# Substitutions in a minibinder against a DNA ligase

The target is DNA ligase (ATP) from an uncultured Sphingosinicella species.

Target sequence, possibly a single domain: MISLNRTGCNRWVVLTRRYALKFPRPTSWRDFLVGLRNNLNEARDGNLSGRCPVIAKAPLGFAIVMPRARILTEIEFAGFDYHGFCREHKVQAEPKPDSFGVVAGRVVAVDYGW

Starting binder sequence: MLEAAVRGYVRMFSVIPPEDREEIREVLLRLAEEEARRHDPEDERPILFFIAVLLQAALPDSGDPEETLEVAEEPYRRILRALSS

Modelled complex:
Amino acid sequence: MISLNRTGCNRWVVLTRRYALKFPRPTSWRDFLVGLRNNLNEARDGNLSGRCPVIAKAPLGFAIVMPRARILTEIEFAGFDYHGFCREHKVQAEPKPDSFGVVAGRVVAVDYGW
Amino acid sequence: MLEAAVRGYVRMFSVIPPEDREEIREVLLRLAEEEARRHDPEDERPILFFIAVLLQAALPDSGDPEETLEVAEEPYRRILRALSS
């Protein structure tokens, strides 16, 4: 089943069973360029520890593909050592459940390109 | 730039199962319609053209970059003509 996640203001995120596809949002030139930058930053950092990997990409940040993560619930995030995780992996992520998910049994940041 | 972007999208979509590509295309069309309805400034048209190229590149039965580039050429020319008027 494919769904849309529109919680981010800079990107359209299309979810399939196995993948998350991220596209720059075409609301305005400014938002579009921010979305491109976010995609480029995630493509640059996507093999670093604690991050959901980028497994495919289009040039110039026009799209990226990540494995689909199961996003943490509010209860799971409440028990999650957010500060320790971000310190250990040197990742920049917002302190909310939507910023983290589970891929292959491990917690990873899923929105780290800002 | 247009040719490289189209070729990149074709390559990217090759990792996605064909049955999912058509549904992704439909979702992207719906998103483009919502952005168009929410539109204010004329300056969003190049971005919406880019989304149309993206949707054409995700054609469910073709992985042929030459065919995809050919289909995208006319929308690109329309934008160039609009910029000249």
């Amino acid at each position: 089943m494919i769904s849309l996640n529109r919680t981010g203001c800079n990107r359209w995120v299309v979810l399939t069973r196995r993948y998350a596809l991220k596209f720059p949002r075409p609301t305005s030139w400014r938002d579009f360029l921010v979305g491109l930058r976010n995609n480029l930053n995630e493509a640059r950092d996507g093999n670093l520890s604690g991050r959901c990997p980028v497994i495919a990409k289009a040039p110039l940040g026009f799209a990226i593909v990540m494995p689909r993560a199961r996003i943490l619930t509010e209860i799971e995030f409440a028990g999650f050592d957010y500060h320790g995780f971000c310190r250990e992996h040197k990742v920049q992520a917002e302190p909310k459940p939507d910023s983290f998910g589970v891929v292959a049994g491990r917690v990873v940041a899923v929105d780290y390109g800002w | 730039m247009l040719e490289a972007a189209v070729r990149g999208y074709v390559r990217m979509f090759s990792v996605i199962p064909p049955e999912d590509r058509e549904e992704i295309r439909e979702v992207l069309l719906r998103l483009a319609e919502e952005e168009a309805r929410r539109h204010d400034p004329e300056d969003e048209r190049p971005i919406l053209f880019f989304i149309a190229v993206l949707l054409q590149a995700a054609l469910p039965d073709s992985g042929d970059p030459e065919e995809t580039l050919e289909v995208a050429e006319e929308p690109y020319r329309r934008i160039l003509r609009a910029l000249s008027s």

All structures and effects on binding described here are computer predictions, not measurements.

1. We begin with E34N+I47M+F50L, and the modelled interaction gets weaker. In the starting design, our parent, Ile47 rests against the target's Pro26 and Ser28, Phe50 meets the target's Phe32, and Glu34 has no steady partner. The variant cannot be placed reliably on the target. Disturbed packing is a plausible cause, but we cannot single out a substitution.

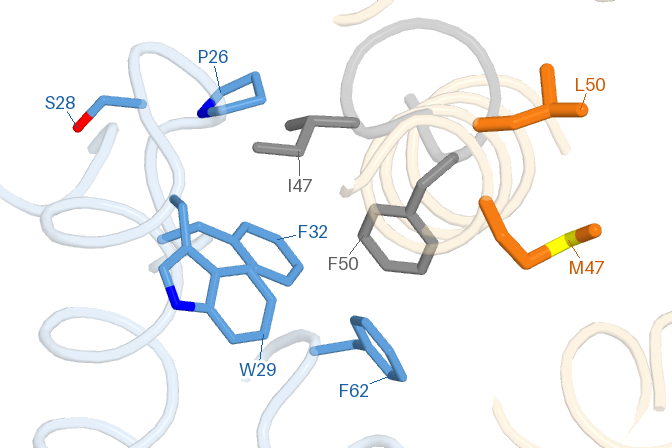
F50L and I47M are shown with old side chains in gray, new ones in orange, and target residues Pro26, Ser28, Trp29, Phe32 and Phe62 in blue. The close-ups each come from a single predicted structure, whose polar contacts are dashed; the text follows the consensus of the predictions, so the two can differ.

2. E34I leaves predicted binding about the same. Neither glutamate nor isoleucine holds a steady contact here, which may explain the indifference, although binder Phe13 loses touch with target Leu21. We keep the parent.

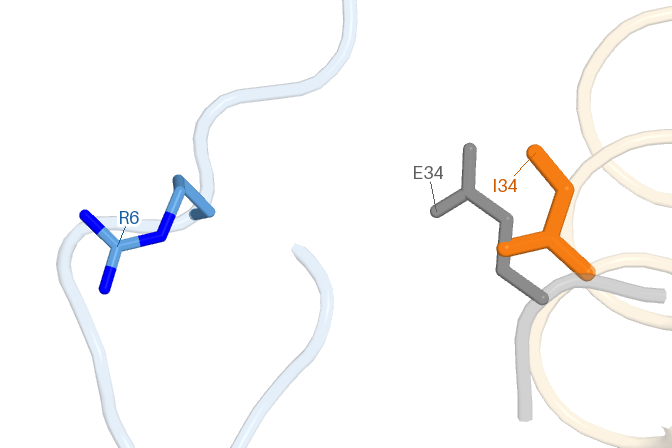
E34I is shown with target Arg6.

3. L31G is expected to help. Binder Leu31 lies against target Trp12, whereas glycine only grazes the target's Leu4, Arg6 and Trp12. Elsewhere, binder Glu35 gains a salt bridge to target Arg6 and binder Arg45 reaches target Trp29, while binder Ile24 leaves target Leu21. Removing the side chain may let the second helix settle more favorably. This variant becomes the parent.

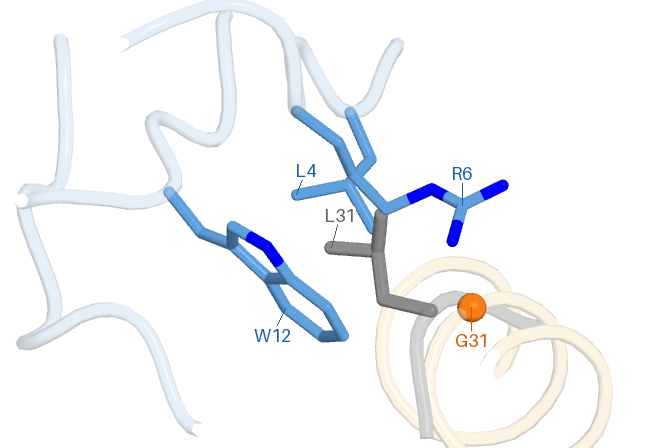
L31G appears beside target Leu4, Arg6 and Trp12.

4. R11A+M12V+E23Y brings a large predicted loss. The parent's Met12, in the first helix, spreads across the target's Ala56, Lys57, Ala63, Ile64 and Val65. Its Arg11 brushes target Pro59, and its Glu23 touches target Ile2. No dependable binding position emerges for the variant. Valine may be too short to replace methionine, though the other substitutions could contribute.

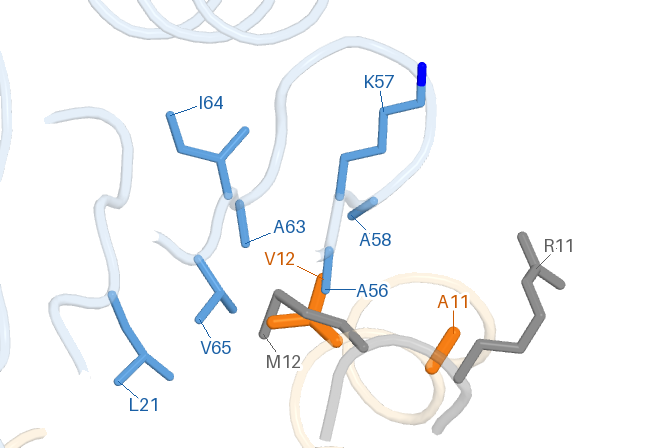
M12V and R11A are drawn with target residues including Ala56, Lys57, Ala63 and Val65.

5. With P17R, the modelled interaction weakens. Binder Pro17, in the loop after the first helix, makes only glancing contact with target Tyr19. The new arginine sits near the target's own Arg17, so repulsion between positive charges is a reasonable explanation.

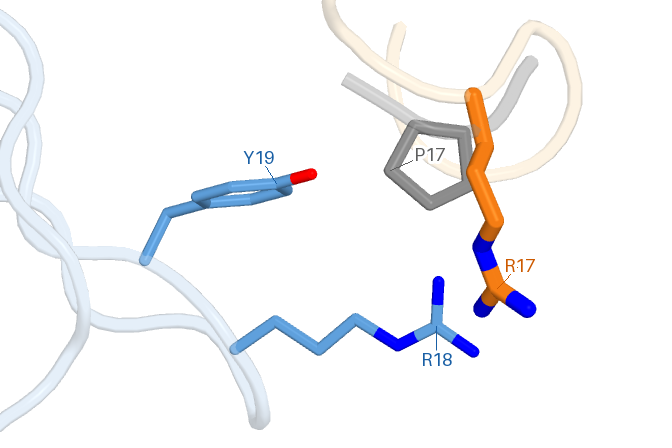
P17R is shown with target Arg18 and Tyr19.

6. F13I+I16W+D20V is expected to hurt badly. In the parent, Phe13 contacts target Leu21, the loop residue Ile16 contacts target Tyr19 and Leu21, and Asp20 contacts target Ile2. The variant has no trustworthy placement. All the new side chains are hydrophobic, which suggests that hydrophobicity is not enough without a matching shape.

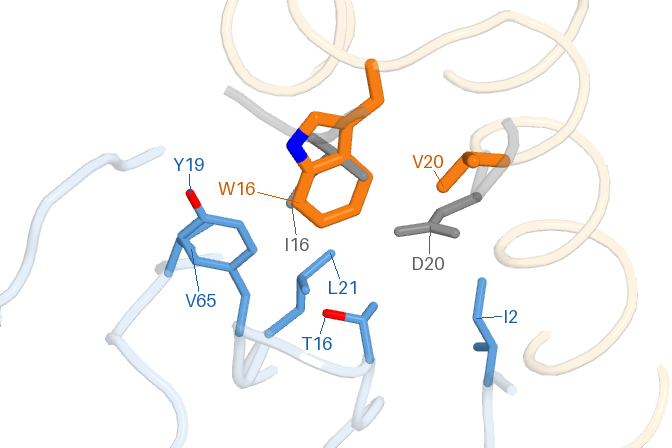
I16W and D20V appear with target Ile2, Thr16, Tyr19, Leu21 and Val65.

7. For F13H+E23N+R45K, the predicted loss is large. These binder positions, one in each of the first three helices, touch the target's Leu21, Ile2 and Trp29 respectively. Histidine is a more polar partner for leucine than phenylalanine is, but the variant's position is uncertain and we cannot apportion the blame.

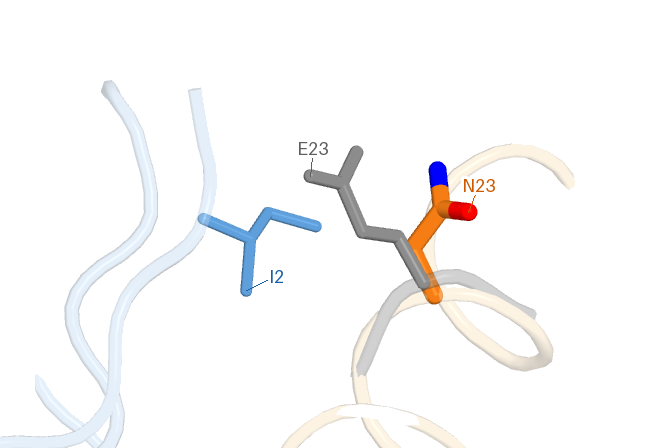
E23N is drawn beside target Ile2.

8. I47L+I51P+Q56A gives a predicted gain. None of these third-helix positions has a steady target contact in either the current parent or the variant. The only addition is packing between binder Glu35 and target Arg6. Proline can bend a helix, but the contacts do not really explain this result. All three substitutions pass into the new parent.

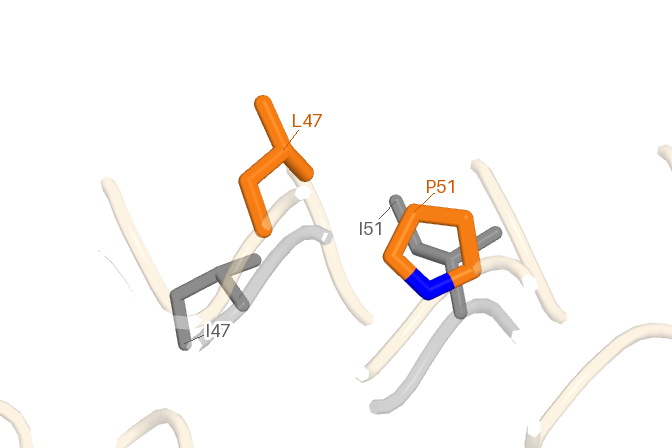
I47L and I51P are shown with no target residue close enough to draw.

9. V15K makes the modelled interaction much weaker. Binder Val15, at the end of the first helix, sits against target Ala56, and with lysine there the complex is no longer predicted with confidence. A long, charged side chain probably suits this small nonpolar contact poorly.

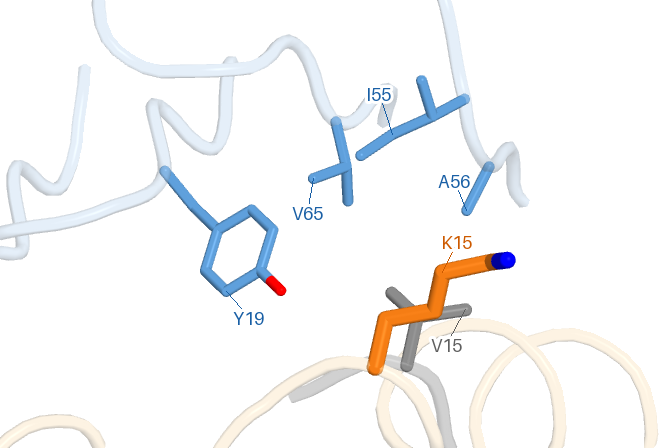
V15K appears with target Tyr19, Ile55, Ala56 and Val65.

10. With M12I+I16M+L54M, the modelled interaction gets much stronger. Binder Ile12 keeps the target's Lys57, Ala63 and Val65 and trades Ala56 for Leu21. Binder Met16 retains target Tyr19 and Leu21, and binder Met54 reaches target Phe23, where the parent's leucine has no steady contact. The binder's Met1 and Ala5 also gain target Phe62, and its Phe13 gains target Phe23, although its Tyr9, Val15 and Val27 each give up a contact. A better fit to the hydrophobic strands seems likely, with the credit belonging to the whole set. This is our new parent.

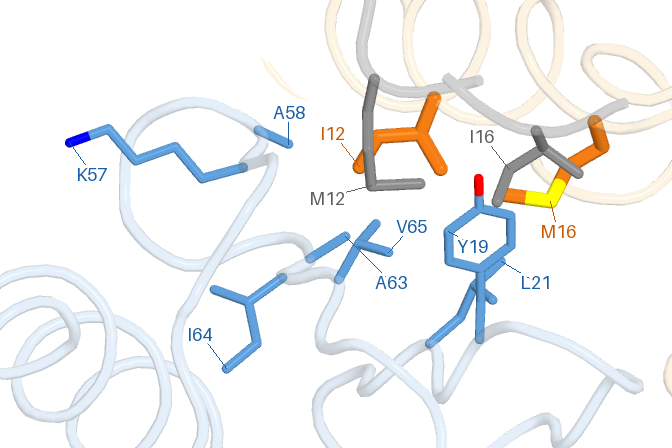
M12I and I16M are drawn among target residues including Tyr19, Leu21, Lys57, Ala63 and Val65.

11. E23T+L47A+M54L produces a large predicted loss. Binder Thr23 still touches target Ile2 but lacks glutamate's hydrogen bond to its backbone. In this parent, Leu47 nestles among the target's Pro26, Ser28, Trp29 and Phe32, and alanine holds none of them. Returning binder position 54 to leucine loses target Phe23. Each new side chain is shorter, so lost reach may be the common problem.

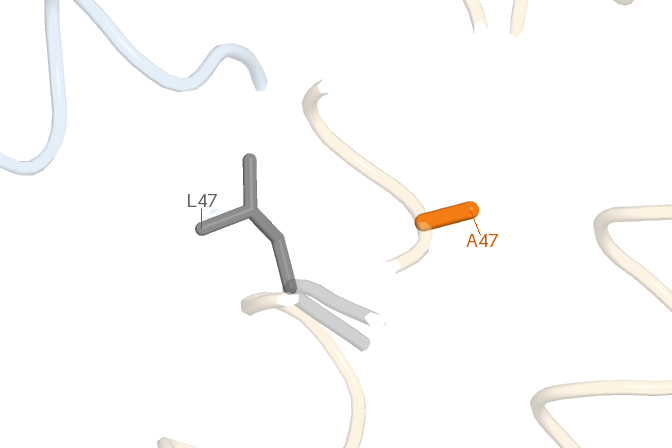
L47A is shown with the old binder laid onto the new pose and no target residue near enough to draw.

12. I12E is expected to hurt severely. Binder Ile12 lies among the target's Leu21, Lys57, Ala63 and Val65, and the glutamate variant finds no reliable placement. Despite the nearby lysine, this patch is mostly nonpolar, and burying a charge in it is probably costly.

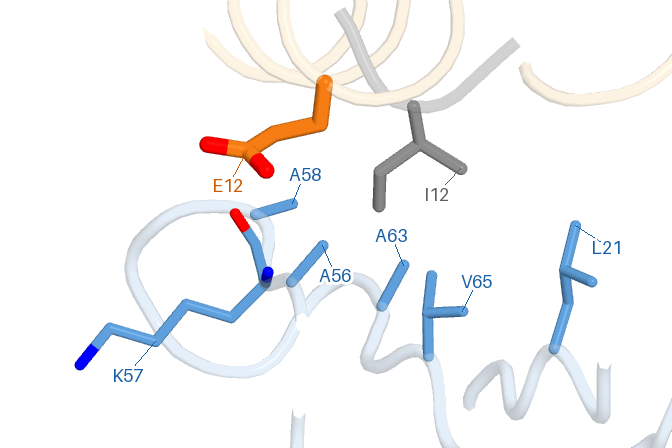
I12E, with the variant laid onto the parent's pose, appears among target residues including Leu21, Lys57, Ala63 and Val65.

13. V27T+E35L+E44L weakens the modelled interaction greatly. The parent's Glu35 forms salt bridges with target Arg6 and Arg25 and a hydrogen bond with target Thr27; leucine offers only packing. Binder Leu44 likewise lacks glutamate's hydrogen bond to the backbone of target Trp29, and binder Thr27 keeps target Ser3 and Leu4 but loses Ile2. The missing polar bonds are a likely cause, though the substitutions are not separated here.

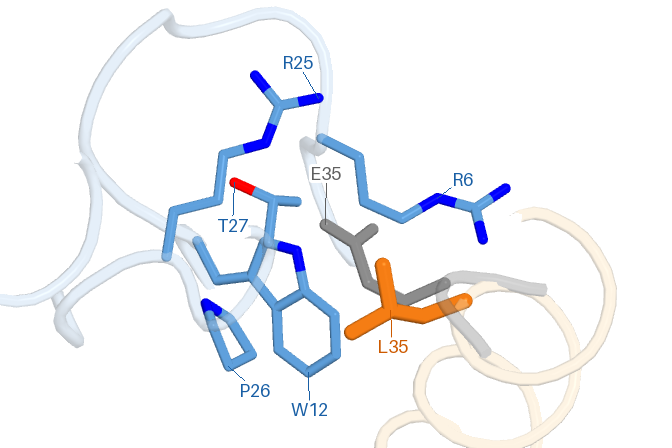
E35L is drawn with target Arg6, Trp12, Arg25, Pro26 and Thr27.

14. From M16L+E23F+F50W we get a large predicted loss. In the parent, Met16 lies against target Tyr19 and Leu21, Glu23 hydrogen-bonds to the backbone of target Ile2, and Phe50 meets target Phe32 and Phe62. Phenylalanine's side chain cannot make that hydrogen bond, and tryptophan may crowd the aromatic patch. These explanations remain guesses, because the variant's binding position is unresolved.

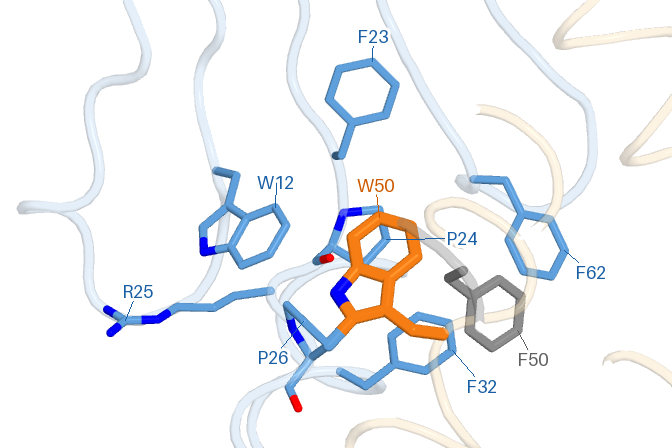
F50W appears with target residues including Phe23, Pro26, Phe32 and Phe62.

15. L28A leaves the modelled interaction far weaker. Binder Leu28, in the second helix, covers target Trp12 and Val14, while alanine merely skims target Leu4. Binder Phe13 also loses target Phe23. As this substitution stands alone, we can reasonably infer that the position needs hydrophobic bulk.

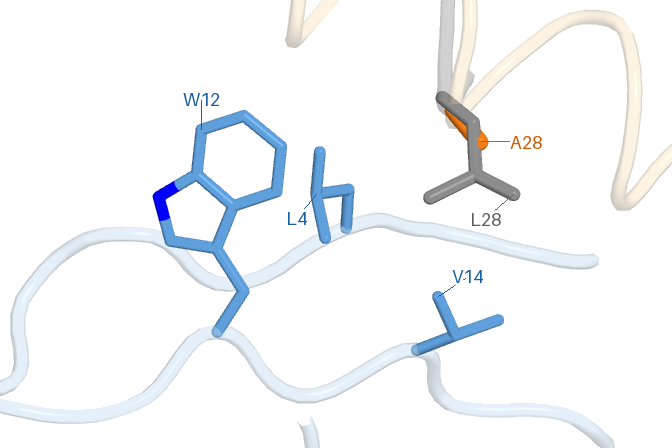
L28A is shown with target Leu4, Trp12 and Val14.

16. R38A yields a predicted gain. Binder Arg38, at the end of the second helix, holds a positive charge close to target Arg6. Alanine makes no steady contact and no other contacts change, so the benefit probably comes from relieving repulsion. We carry this variant forward as the parent.

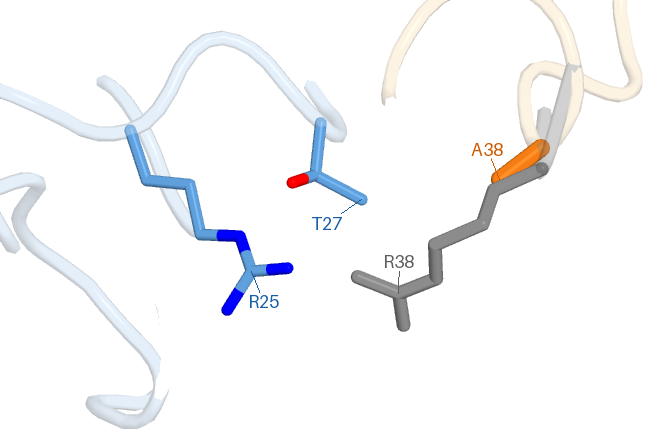
R38A is drawn with target Arg25 and Thr27.

17. E35A is expected to hurt. Binder Ala35 still touches target Trp12, but the salt bridges to target Arg6 and Arg25 and the hydrogen bond to target Thr27 disappear. The binder's Leu28 and Pro51 also lose target Trp12. Together with the leucine in variant 13, this suggests that the site favors a negative charge over packing alone.

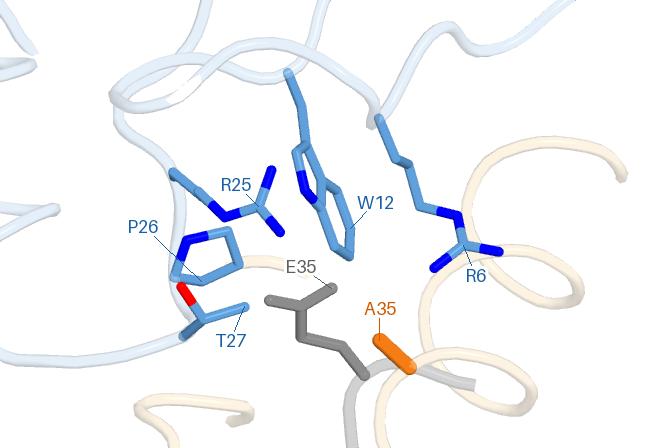
E35A appears with target Arg6, Trp12, Arg25, Pro26 and Thr27.

18. With P17R+I24A+H39Y, the predicted loss is large. Binder Arg17 again approaches a positive charge, this time target Arg18. The parent's Ile24 sits against target Ile2 and Val14, whereas alanine only brushes target Val14 and Thr16. Binder Tyr39 preserves histidine's hydrogen bond to the backbone of target Pro26. Repulsion and lost packing may outweigh a new salt bridge between binder Glu19 and target Arg18. The parent stays.

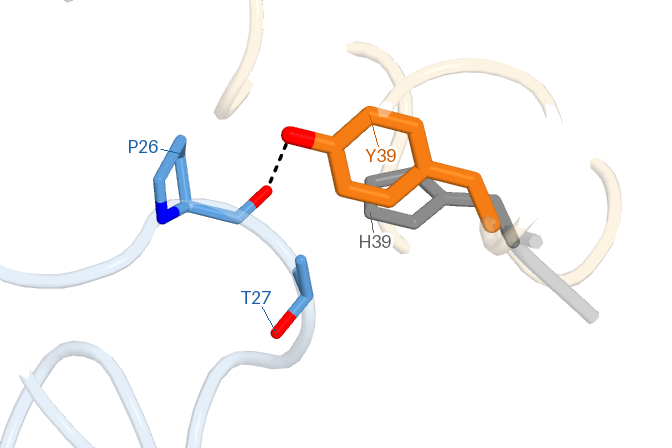
H39Y is shown with target Pro26 and Thr27.

The best design overall is variant 16, which carries M12I+I16M+L31G+R38A+I47L+I51P+L54M+Q56A. Its modelled interaction is much stronger than the starting design's, and its interface is predicted with confidence.

Final binder sequence: MLEAAVRGYVRIFSVMPPEDREEIREVLLRGAEEEARAHDPEDERPLLFFPAVMLAAALPDSGDPEETLEVAEEPYRRILRALSS

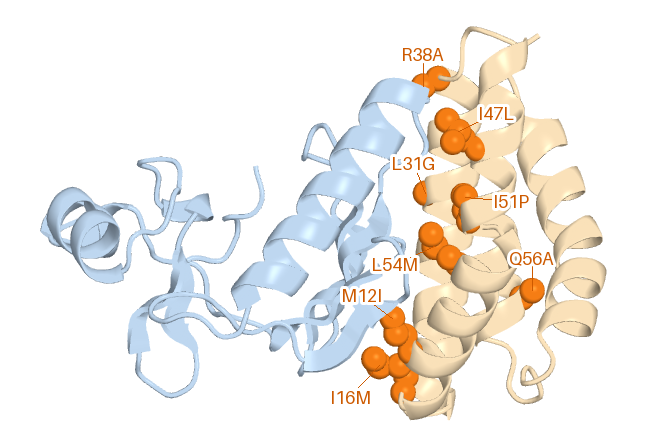
The whole final complex is shown with the target in pale blue, the binder in pale orange, and side chains that differ from the start as orange spheres.

So what does this target want? The predictions favor well-fitted hydrophobic side chains across its strands. The binder's Ile12, Phe13 and Met16 cover the target's Tyr19, Leu21, Phe23 and Val65. The binder's Ile24, Val27 and Leu28 cover the target's Ile2, Leu4, Trp12 and Val14. From the third helix, binder Leu47, Phe50 and Met54 engage the target's aromatic Trp29, Phe32, Phe62 and Phe23. Single substitutions support a nonpolar residue at binder position 12 and bulk at 28, while evidence for the others comes from combined changes. At binder position 31, glycine is preferred to leucine.

Near the target's arginines, the predictions favor attention to charge: glutamate at binder position 35 to pair with target Arg6 and Arg25, and alanine over arginine at binder position 38. Binder Glu23 and Glu44 add hydrogen bonds to the target's backbone, though neither is tested alone. The binder changes to avoid, by these predictions, are arginine at 17 or 38, glutamate at 12, lysine at 15, trimming Leu28 to alanine, and replacing Glu35 with a nonpolar residue.